The surface this nanobody covers is mostly helical, with loops at its edges and lysine and arginine side chains set among acidic and uncharged ones. It belongs to a winged helix-turn-helix domain-containing protein from Fusobacterium. Every structure and binding effect we discuss is predicted by computation, and none has been measured.

Here is the target, which may be just one domain of that protein: MTLKEKMFEYLRENPKASYKELEENAGIPYDVAKTYMCRAKQKGEIKELEDGGYEVIKEPPVEKSSYKKEVITEMIDIYMEDFRAVSPSERVDIGKRITMLLEKL

And here is the starting nanobody: EVQLLESGGGLVQPGGSLRLSCAASGRTFIIDEMAWFRQAPGKERELVSEINLFGTIYYADSVKGRFTISRDNSKNTLYLQMNSLKPEDTAVYYCNAILEYRGTASSYWGQGTLVTVSS

In silico complex, binder last:
């Protein structure tokens, strides 16, 4: 579940949630929550109500390539562990592999 | 930790163009979302444009058709091509990056680059 999906899920159940509540209870850092809420209002994904709450109007699309990002990130994490543990000469090869993975995104 | 450095701001006449860049440095692998915000004196910071890792783009209505956002994932660099500039585009432009990693996220901001559109 993406951070944006977590925010929308929490907001549906808690339409008057503050940015502090999003941080404390949904794990969404304050600055991230401010950015996403500002964007969601501008995009018409949420609507501010007269009572100060919010209504979720439409869900952001689910990104199919989130799986691709997850797989590549896991591979990079594994190579980074090796990168930290090996000799300087071995780091060059591992660094090239990390760079190639970053390029595929 | 990620550091963002904006460049490309300056003074330009109405109708002119500028290209902003934002280079991410530090120990970064993948930045999930990047955005340009701007803040004019006495106004709230507003979202100008955003682009996610997969190329999904948003533009504020005030800049549609004039501004083009793009990113280079291999360089972790964000661009904003600003054409047909107007005095109302005068603001400090900020780069924002959001990284999601292992169930949490961090938001990073640059120091800003000033764009002045004036005769």
């Amino acid at each position: 579940m993406t951070l944006k999906e977590k925010m929308f899920e929490y907001l549906r159940e808690n339409p008057k949630a503050s940015y502090k509540e999003l941080e404390e209870n949904a794990g969404i850092p304050y600055d991230v929550a401010k950015t996403y809420m500002c964007r969601a209002k501008q995009k018409g994904e949420i609507k501010e109500l007269e009572d100060g709450g919010y209504e979720v109007i439409k869900e952001p699309p689910v990104e199919k390539s989130s799986y691709k990002k997850e797989v590549i990130t896991e591979m990079i994490d594994i190579y980074m562990e090796d990168f930290r543990a090996v000799s300087p000469s071995e780091r060059v090869d591992i660094g090239k592999r990390i760079t190639m993975l970053l390029e595929k995104l | 930790e990620v550091q963002l450095l904006e460049s490309g701001g300056g003074l330009v006449q109405p109708g002119g163009s500028l290209r902003l860049s934002c280079a991410a440095s530090g120990r970064t692998f993948i930045i999930d979302e990047m955005a340009w915000f701007r803040q004019a004196p006495g106004k709230e910071r507003e979202l100008v444009s955003e682009i996610n890792l997969f190329g999904t783009i948003y533009y504020a209505d005030s800049v549609k058709g004039r501004f083009t956002i793009s990113r280079d994932n291999s360089k972790n660099t964000l661009y904003l091509q600003m054409n047909s500039l107007k005095p109302e585009d005068t603001a400090v432009y900020y780069c924002n990056a959001i990284l999601e990693y292992r169930g949490t996220a961090s938001s990073y901001w640059g120091q800003g680059t000033l764009v002045t559109v004036s005769s």

We number each chain sequentially, without an antibody numbering scheme. Mutations are always in the binder, and each variant is built from the current lead and compared with it. Our first lead is the starting nanobody.

## Variant 1: G103->Q

Once G103->Q is made, the binder is predicted to grip the target about as tightly as the current lead does. This CDR3 glycine has no lasting contact, and glutamine only grazes target L3 and G27. The position seems too peripheral to matter much, so we keep glycine.

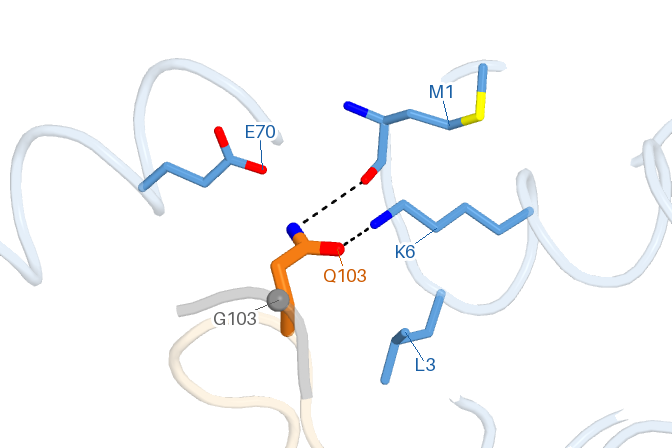
G103->Q beside target M1, L3, K6 and E70, with the old side chain gray, the new one orange and the target's residues blue. In every panel, a dashed line is a polar contact in that particular model; only those that persist from model to model count as bonds in the text.

## Variant 2: S107->D

With S107->D, the binder appears in the model to bind more tightly. The CDR3 serine rests against target V32. Aspartate keeps that contact, reaches target D31 and T35, and hydrogen-bonds to T35. Its carboxylate is a good acceptor for a threonine hydroxyl, which may outweigh having an acidic neighbor. This becomes the current lead.

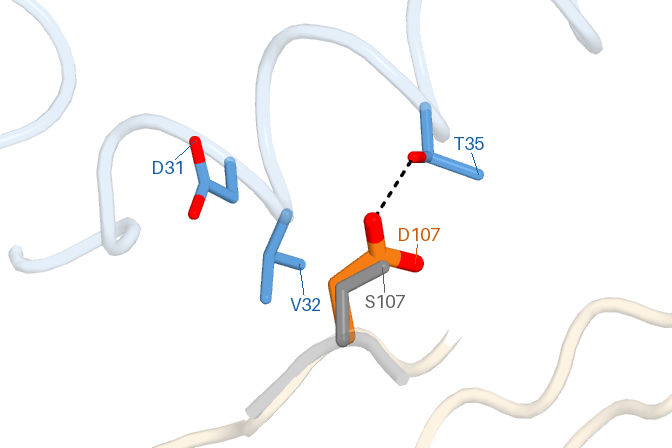
S107->D with target D31, V32 and T35.

## Variant 3: N96->E and E100->Y

Following N96->E and E100->Y, this binder is expected to bind far less tightly. In the lead's CDR3, N96 hydrogen-bonds to target R39. E100 lies against target L3 and hydrogen-bonds to Y36, while its backbone bonds to K69. The variant cannot be placed reliably on the target, and we cannot divide the blame between its mutations. We keep neither.

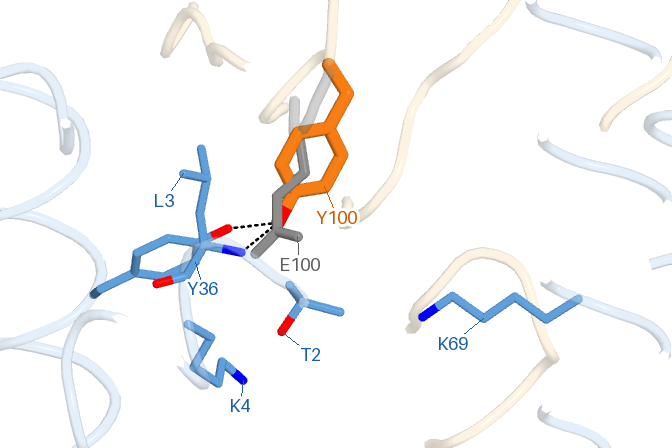
E100->Y with target T2, L3, K4, Y36 and K69.

## Variant 4: E100->W

Once E100->W is made, the modelled grip is looser than the current lead's. Again, no dependable arrangement emerges. Tryptophan is bulky and cannot accept a hydrogen bond from target Y36 as glutamate does, so this site plausibly prefers a slimmer acceptor. That would fit the tyrosine variant too. E100 stays.

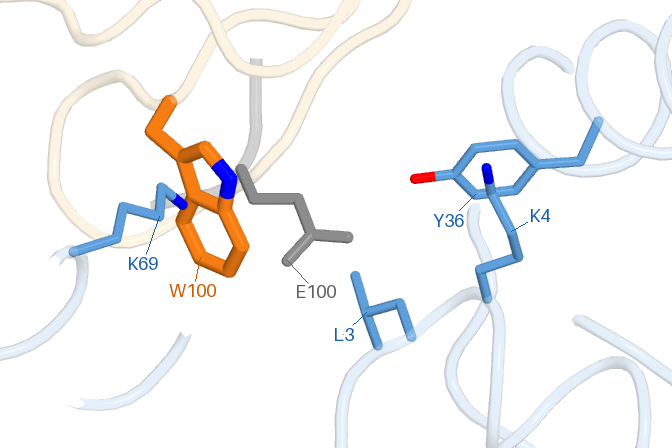
E100->W overlaid on the lead's pose, with target L3, K4, Y36 and K69.

## Variant 5: R27->K and Y101->F

With R27->K and Y101->F, the binder appears, by computation, to bind about as tightly. In CDR1, R27 sits near the like charge of target R84, whereas lysine makes no persistent contact. In CDR3, phenylalanine still touches target D77 but lacks tyrosine's hydrogen bond to it. Both effects could be small, or they could cancel. The lead is unchanged.

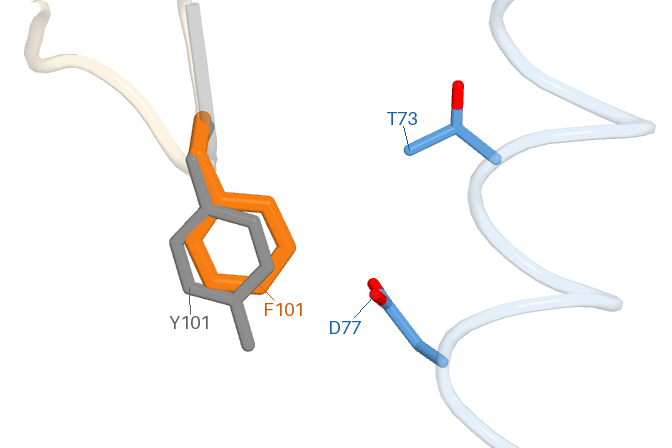
Y101->F with target T73 and D77.

## Variant 6: E50->Y

Following E50->Y, predicted binding is much weaker. This CDR2 glutamate forms salt bridges with target R39 and K43. Tyrosine removes the charge and brings a large ring, and the model finds no convincing way to seat the binder. Crowding, lost charge or both could be responsible. We discard the mutation.

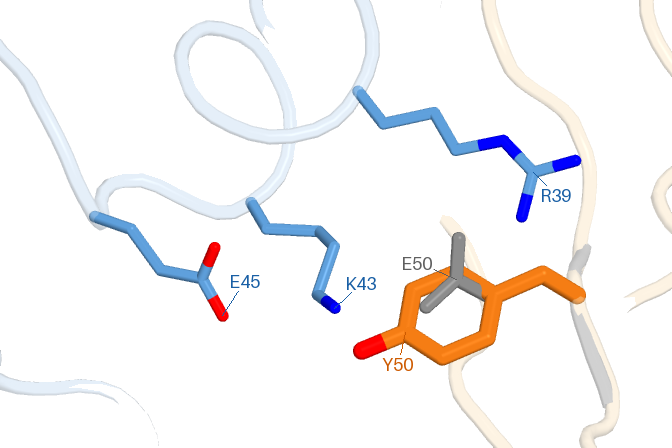
E50->Y overlaid on the lead's pose, with target R39, K43 and E45.

## Variant 7: L53->M

Once L53->M is made, the computed grip is much the same as the current lead's. The CDR2 leucine nestles against target K69 and L105, and methionine keeps only K69. Binder R27 also leaves the vicinity of target R84. One flexible hydrophobic side chain seems able to stand in for the leucine, but without a gain we retain L53.

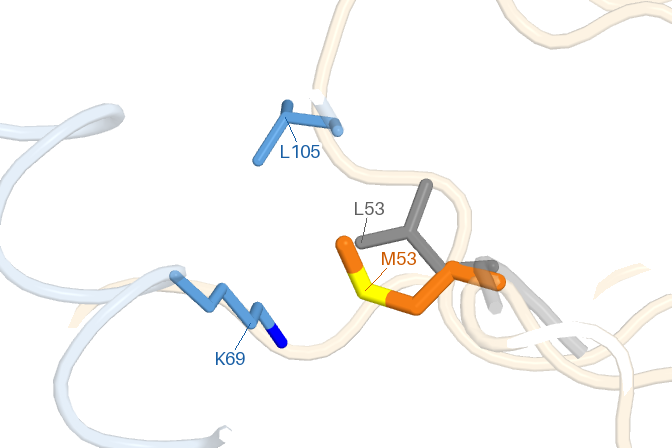
L53->M with target K69 and L105.

## Variant 8: F54->D

With F54->D, the binder is predicted to bind more tightly. The CDR2 phenylalanine leans on target S65 and K69. Aspartate instead meets target E63 and K64, hydrogen-bonding to the K64 backbone. The binder settles differently, giving up the contacts of its L53 with K69 and L105, and the packing of its Y101 against D77. A short polar group that engages exposed backbone may suit this stretch better than a ring. This is our new lead.

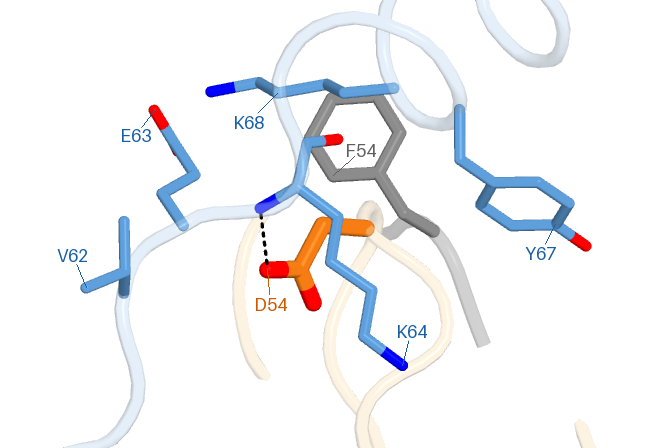
F54->D, the old binder overlaid on the new pose, with target V62, E63, K64, Y67 and K68.

## Variant 9: E33->W

Following E33->W, this binder is expected to bind less tightly. The CDR1 glutamate makes salt bridges with target K4 and R39. Tryptophan spreads over those residues plus Y36 and E63, and the binder moves, bringing its F29 onto target L105 and its E100 into a hydrogen bond with the K4 backbone. The added contact apparently cannot repay the lost charge pairing. We keep E33.

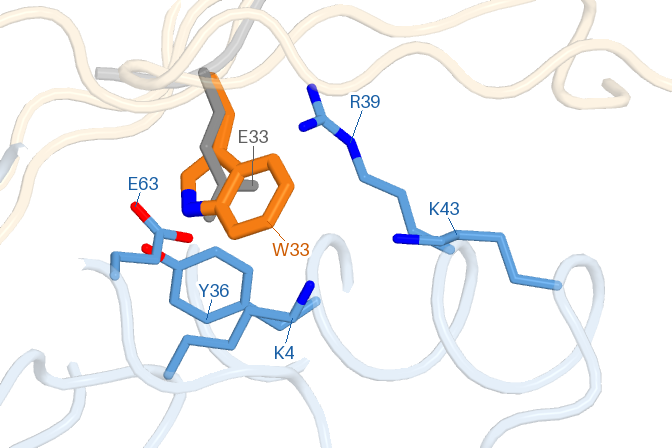
E33->W, the old binder overlaid on the new pose, with target K4, Y36, R39, K43 and E63.

## Variant 10: E50->T and T56->I

Once E50->T and T56->I are made in CDR2, the modelled grip is tighter than the current lead's. T50 trades glutamate's salt bridges with target R39 and K43 for a hydrogen bond to K43. At 56, threonine only brushes target K64, while isoleucine sits against P61.

The binder repositions. Its E33 gains a salt bridge with K43, its D32 hydrogen-bonds to target S66, and its I30 backbone bonds to K69, although its L47 leaves R39. Glutamate is evidently dispensable at 50, which suggests that bulk was tyrosine's problem. We cannot credit either mutation alone here, and we carry both forward.

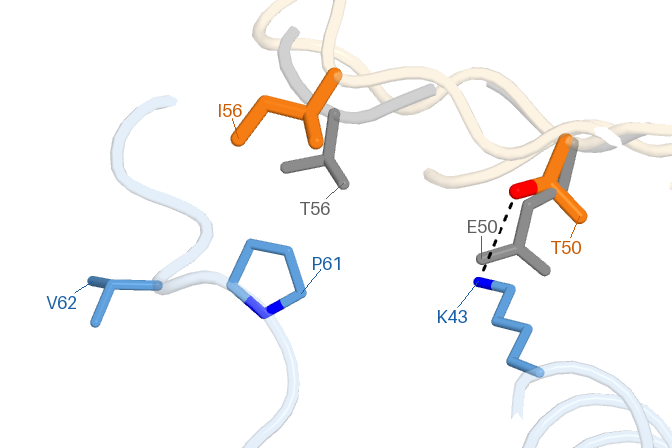
E50->T and T56->I, the old binder overlaid on the new pose, with target K43, P61 and V62.

## Variant 11: I56->T

With I56->T, the binder appears in the prediction to bind less tightly. Restoring threonine removes the contact with target P61. Hydrogen bonds also vanish from binder I30 to K69, D32 to S66 and D54 to K64, and binder D32 ends up near the like charge of target E63. This reversal isolates a contribution from isoleucine, whose hydrophobic contact with proline may steady the neighboring loops. I56 stays.

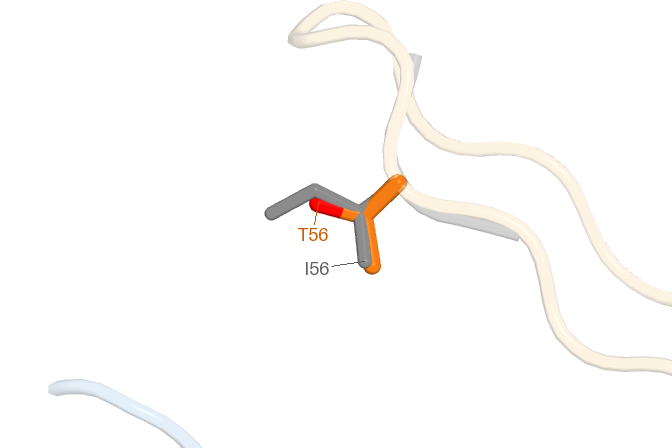
I56->T, the old binder overlaid on the new pose, with no target residue near enough to be drawn.

## Variant 12: E33->V

Following E33->V, computed binding falls sharply. Glutamate here now pairs with target K4, R39 and K43. Valine is short and neutral, and the variant finds no well-defined position on the target. Since large and small hydrophobic replacements both fare poorly, the negative charge is probably what matters. We hold on to E33.

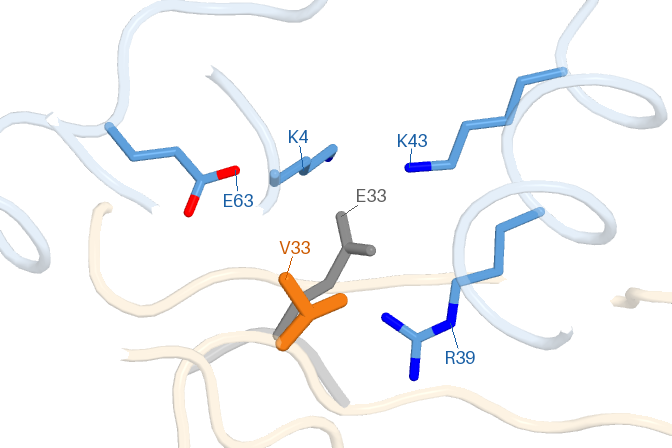
E33->V overlaid on the lead's pose, with target K4, R39, K43 and E63.

## Variant 13: T50->K

Once T50->K is made, the binder is predicted to grip far more loosely than the current lead does. Threonine touches and hydrogen-bonds to target K43, but with lysine the binder's placement becomes uncertain. A long, positive side chain would probably be both cramped and repelled beside target K43 and R39. We keep T50.

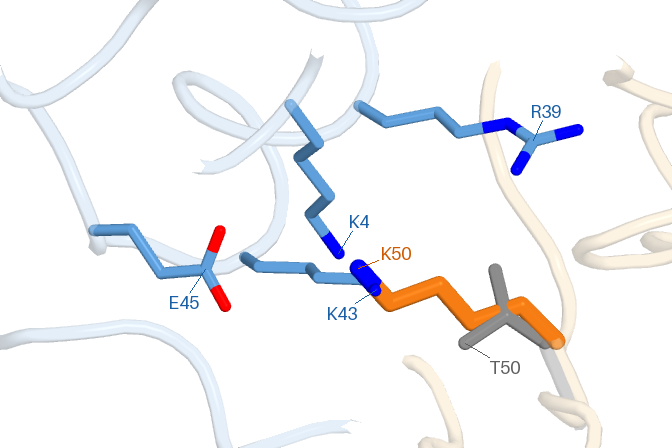
T50->K overlaid on the lead's pose, with target K4, R39, K43 and E45.

## Variant 14: Y58->L

With Y58->L, modelled binding is far weaker. This CDR2 tyrosine lies along target K43 and hydrogen-bonds to the backbone of Q42. Leucine offers neither the flat ring nor the hydroxyl, and no trustworthy complex emerges. Either feature, or both, may be needed. Tyrosine remains.

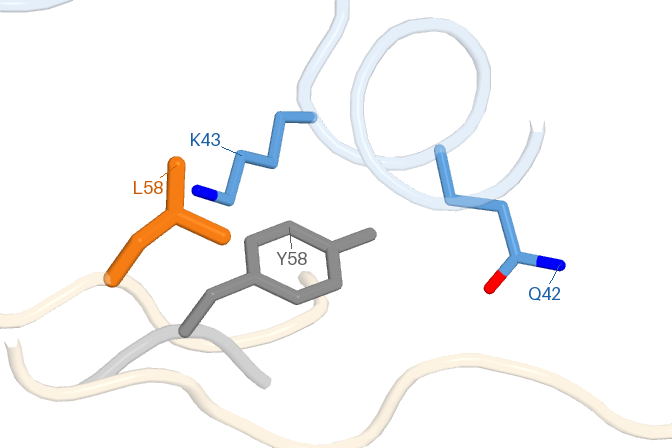
Y58->L with target Q42 and K43.

## Variant 15: D107->W

Following D107->W, this binder is expected to bind much less tightly. Tryptophan still touches target V32 and T35, but loses the D31 contact and the hydrogen bond to T35. The binder shifts, breaking its E33 salt bridge with K4, its F37 contact with C38 and its L47 backbone bond to Q42. The large ring seems to pry it away from distant partners, so we stay with D107.

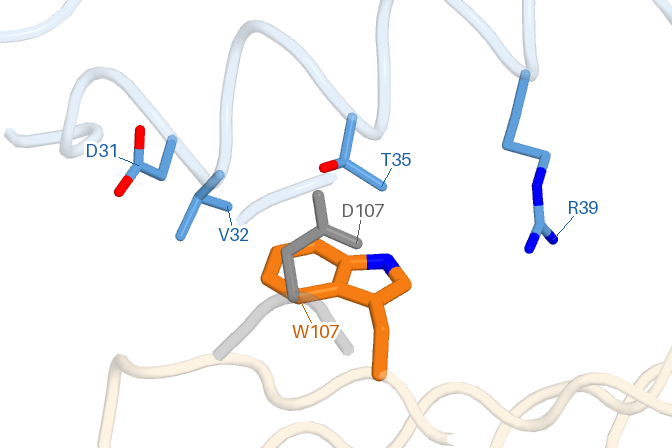
D107->W with target D31, V32, T35 and R39.

## Variant 16: D54->F

Once D54->F is made, the computed grip is looser than the current lead's. Aspartate by now hydrogen-bonds to the backbone of target K64 and S65, and to the S65 side chain. Phenylalanine merely skims target E63. As the binder moves, its I30 and D32 lose their bonds to target K69 and S66. This agrees with the earlier swap in the opposite direction, and we keep D54.

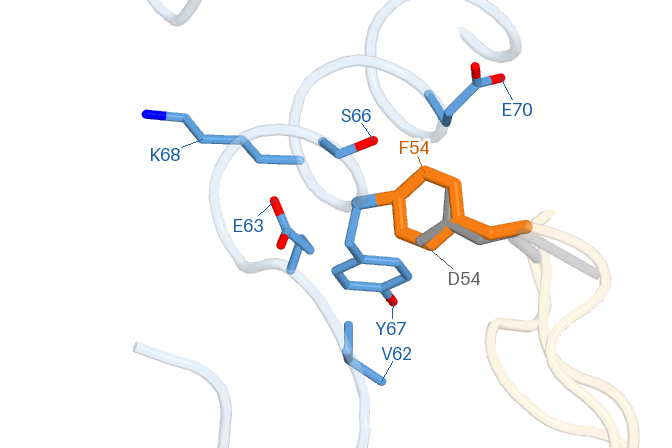
D54->F, the old binder overlaid on the new pose, with target V62, E63, S66, Y67, K68 and E70.

## Variant 17: R102->K

With R102->K, the binder appears in the model to bind about as tightly. Either side chain at this CDR3 position forms a salt bridge with target D77, so a positive charge on a long arm seems sufficient. The lead keeps its arginine.

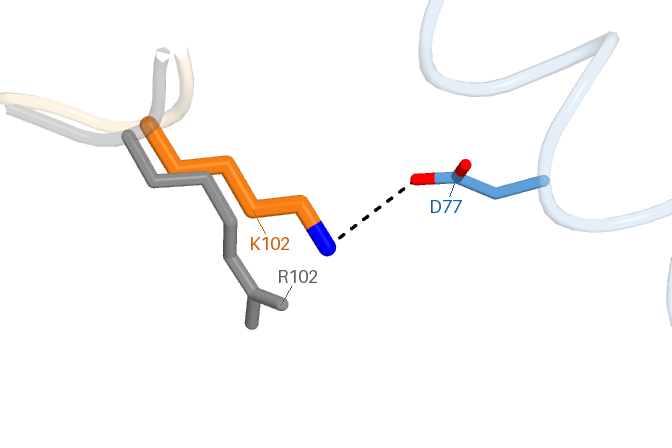
R102->K, the old binder overlaid on the new pose, with target D77.

## Variant 18: D107->R

Following D107->R, predicted binding is far weaker. We might expect arginine to pair with target D31, yet the model cannot settle the binder in place. Like tryptophan, arginine is large and cannot replace aspartate as an acceptor for target T35. The site probably wants something short. D107 stays.

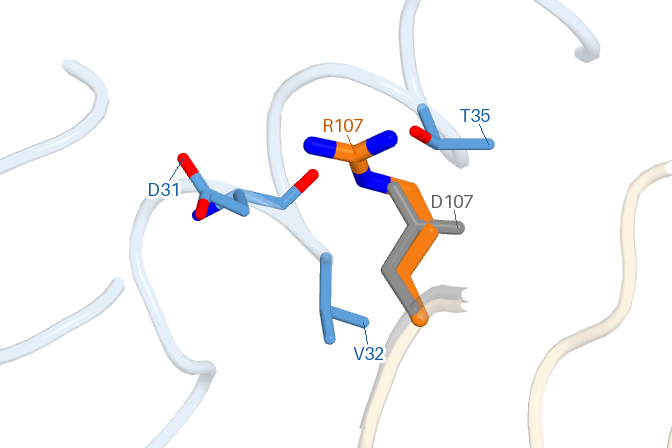
D107->R overlaid on the lead's pose, with target D31, V32 and T35.

## Variant 19: Y101->R and T104->S

Once Y101->R and T104->S are made in CDR3, the binder is expected to grip about as tightly as the current lead does. Arginine preserves tyrosine's contact with target T73 and adds a salt bridge to D77. Serine, like threonine, only grazes target L3 and P29. The contacts do not explain why the new bridge brings no net gain. We adopt neither mutation.

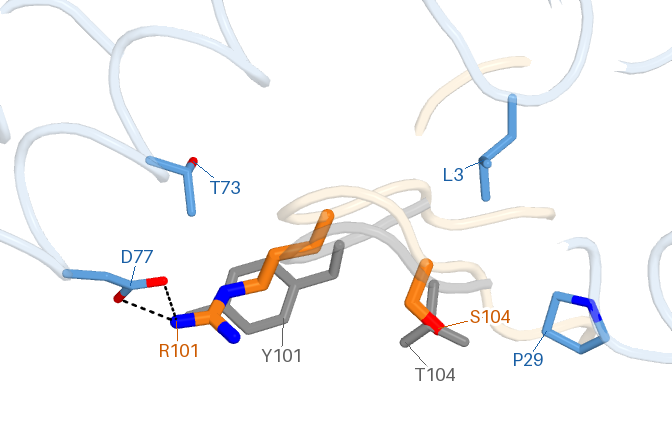
Y101->R and T104->S with target L3, P29, T73 and D77.

## The binder and its target

The best design overall is variant 10, carrying E50->T, F54->D, T56->I and S107->D. It is predicted to bind far better than the starting nanobody, though confidence in its modelled interface is only moderate.

Its sequence is: EVQLLESGGGLVQPGGSLRLSCAASGRTFIIDEMAWFRQAPGKERELVSTINLDGIIYYADSVKGRFTISRDNSKNTLYLQMNSLKPEDTAVYYCNAILEYRGTASDYWGQGTLVTVSS

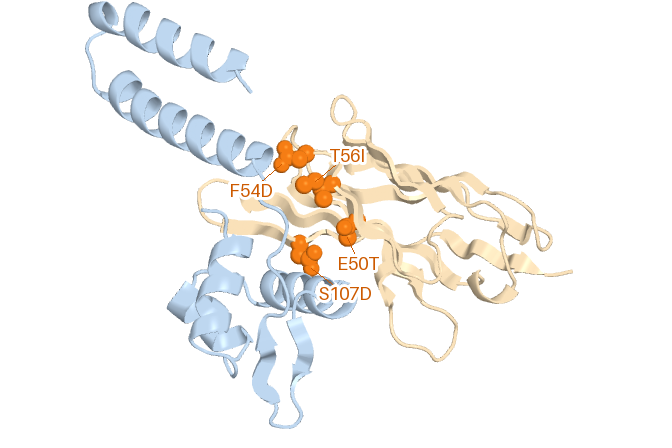
The whole final complex, with the target pale blue, the binder pale orange and the side chains that differ from the start as orange spheres.

So what does this target want? The predictions favor an acidic side chain at binder position 33, facing target K4, R39 and K43, with a small polar residue at 50 and tyrosine at 58 alongside K43. They favor a hydrophobic side chain at 56 against target P61. They also favor aspartate at 54 for target K64 and S65, aspartate at 107 for T35, and glutamate at 100 for Y36 and the nearby backbone.

There appears to be more freedom at binder positions 53, 101 and 103, and either arginine or lysine serves at 102. The changes to avoid, on these predictions, are hydrophobic replacements at 33, leucine at 58, aromatic rings at 54 or 100, and bulky or positively charged side chains at 50 or 107.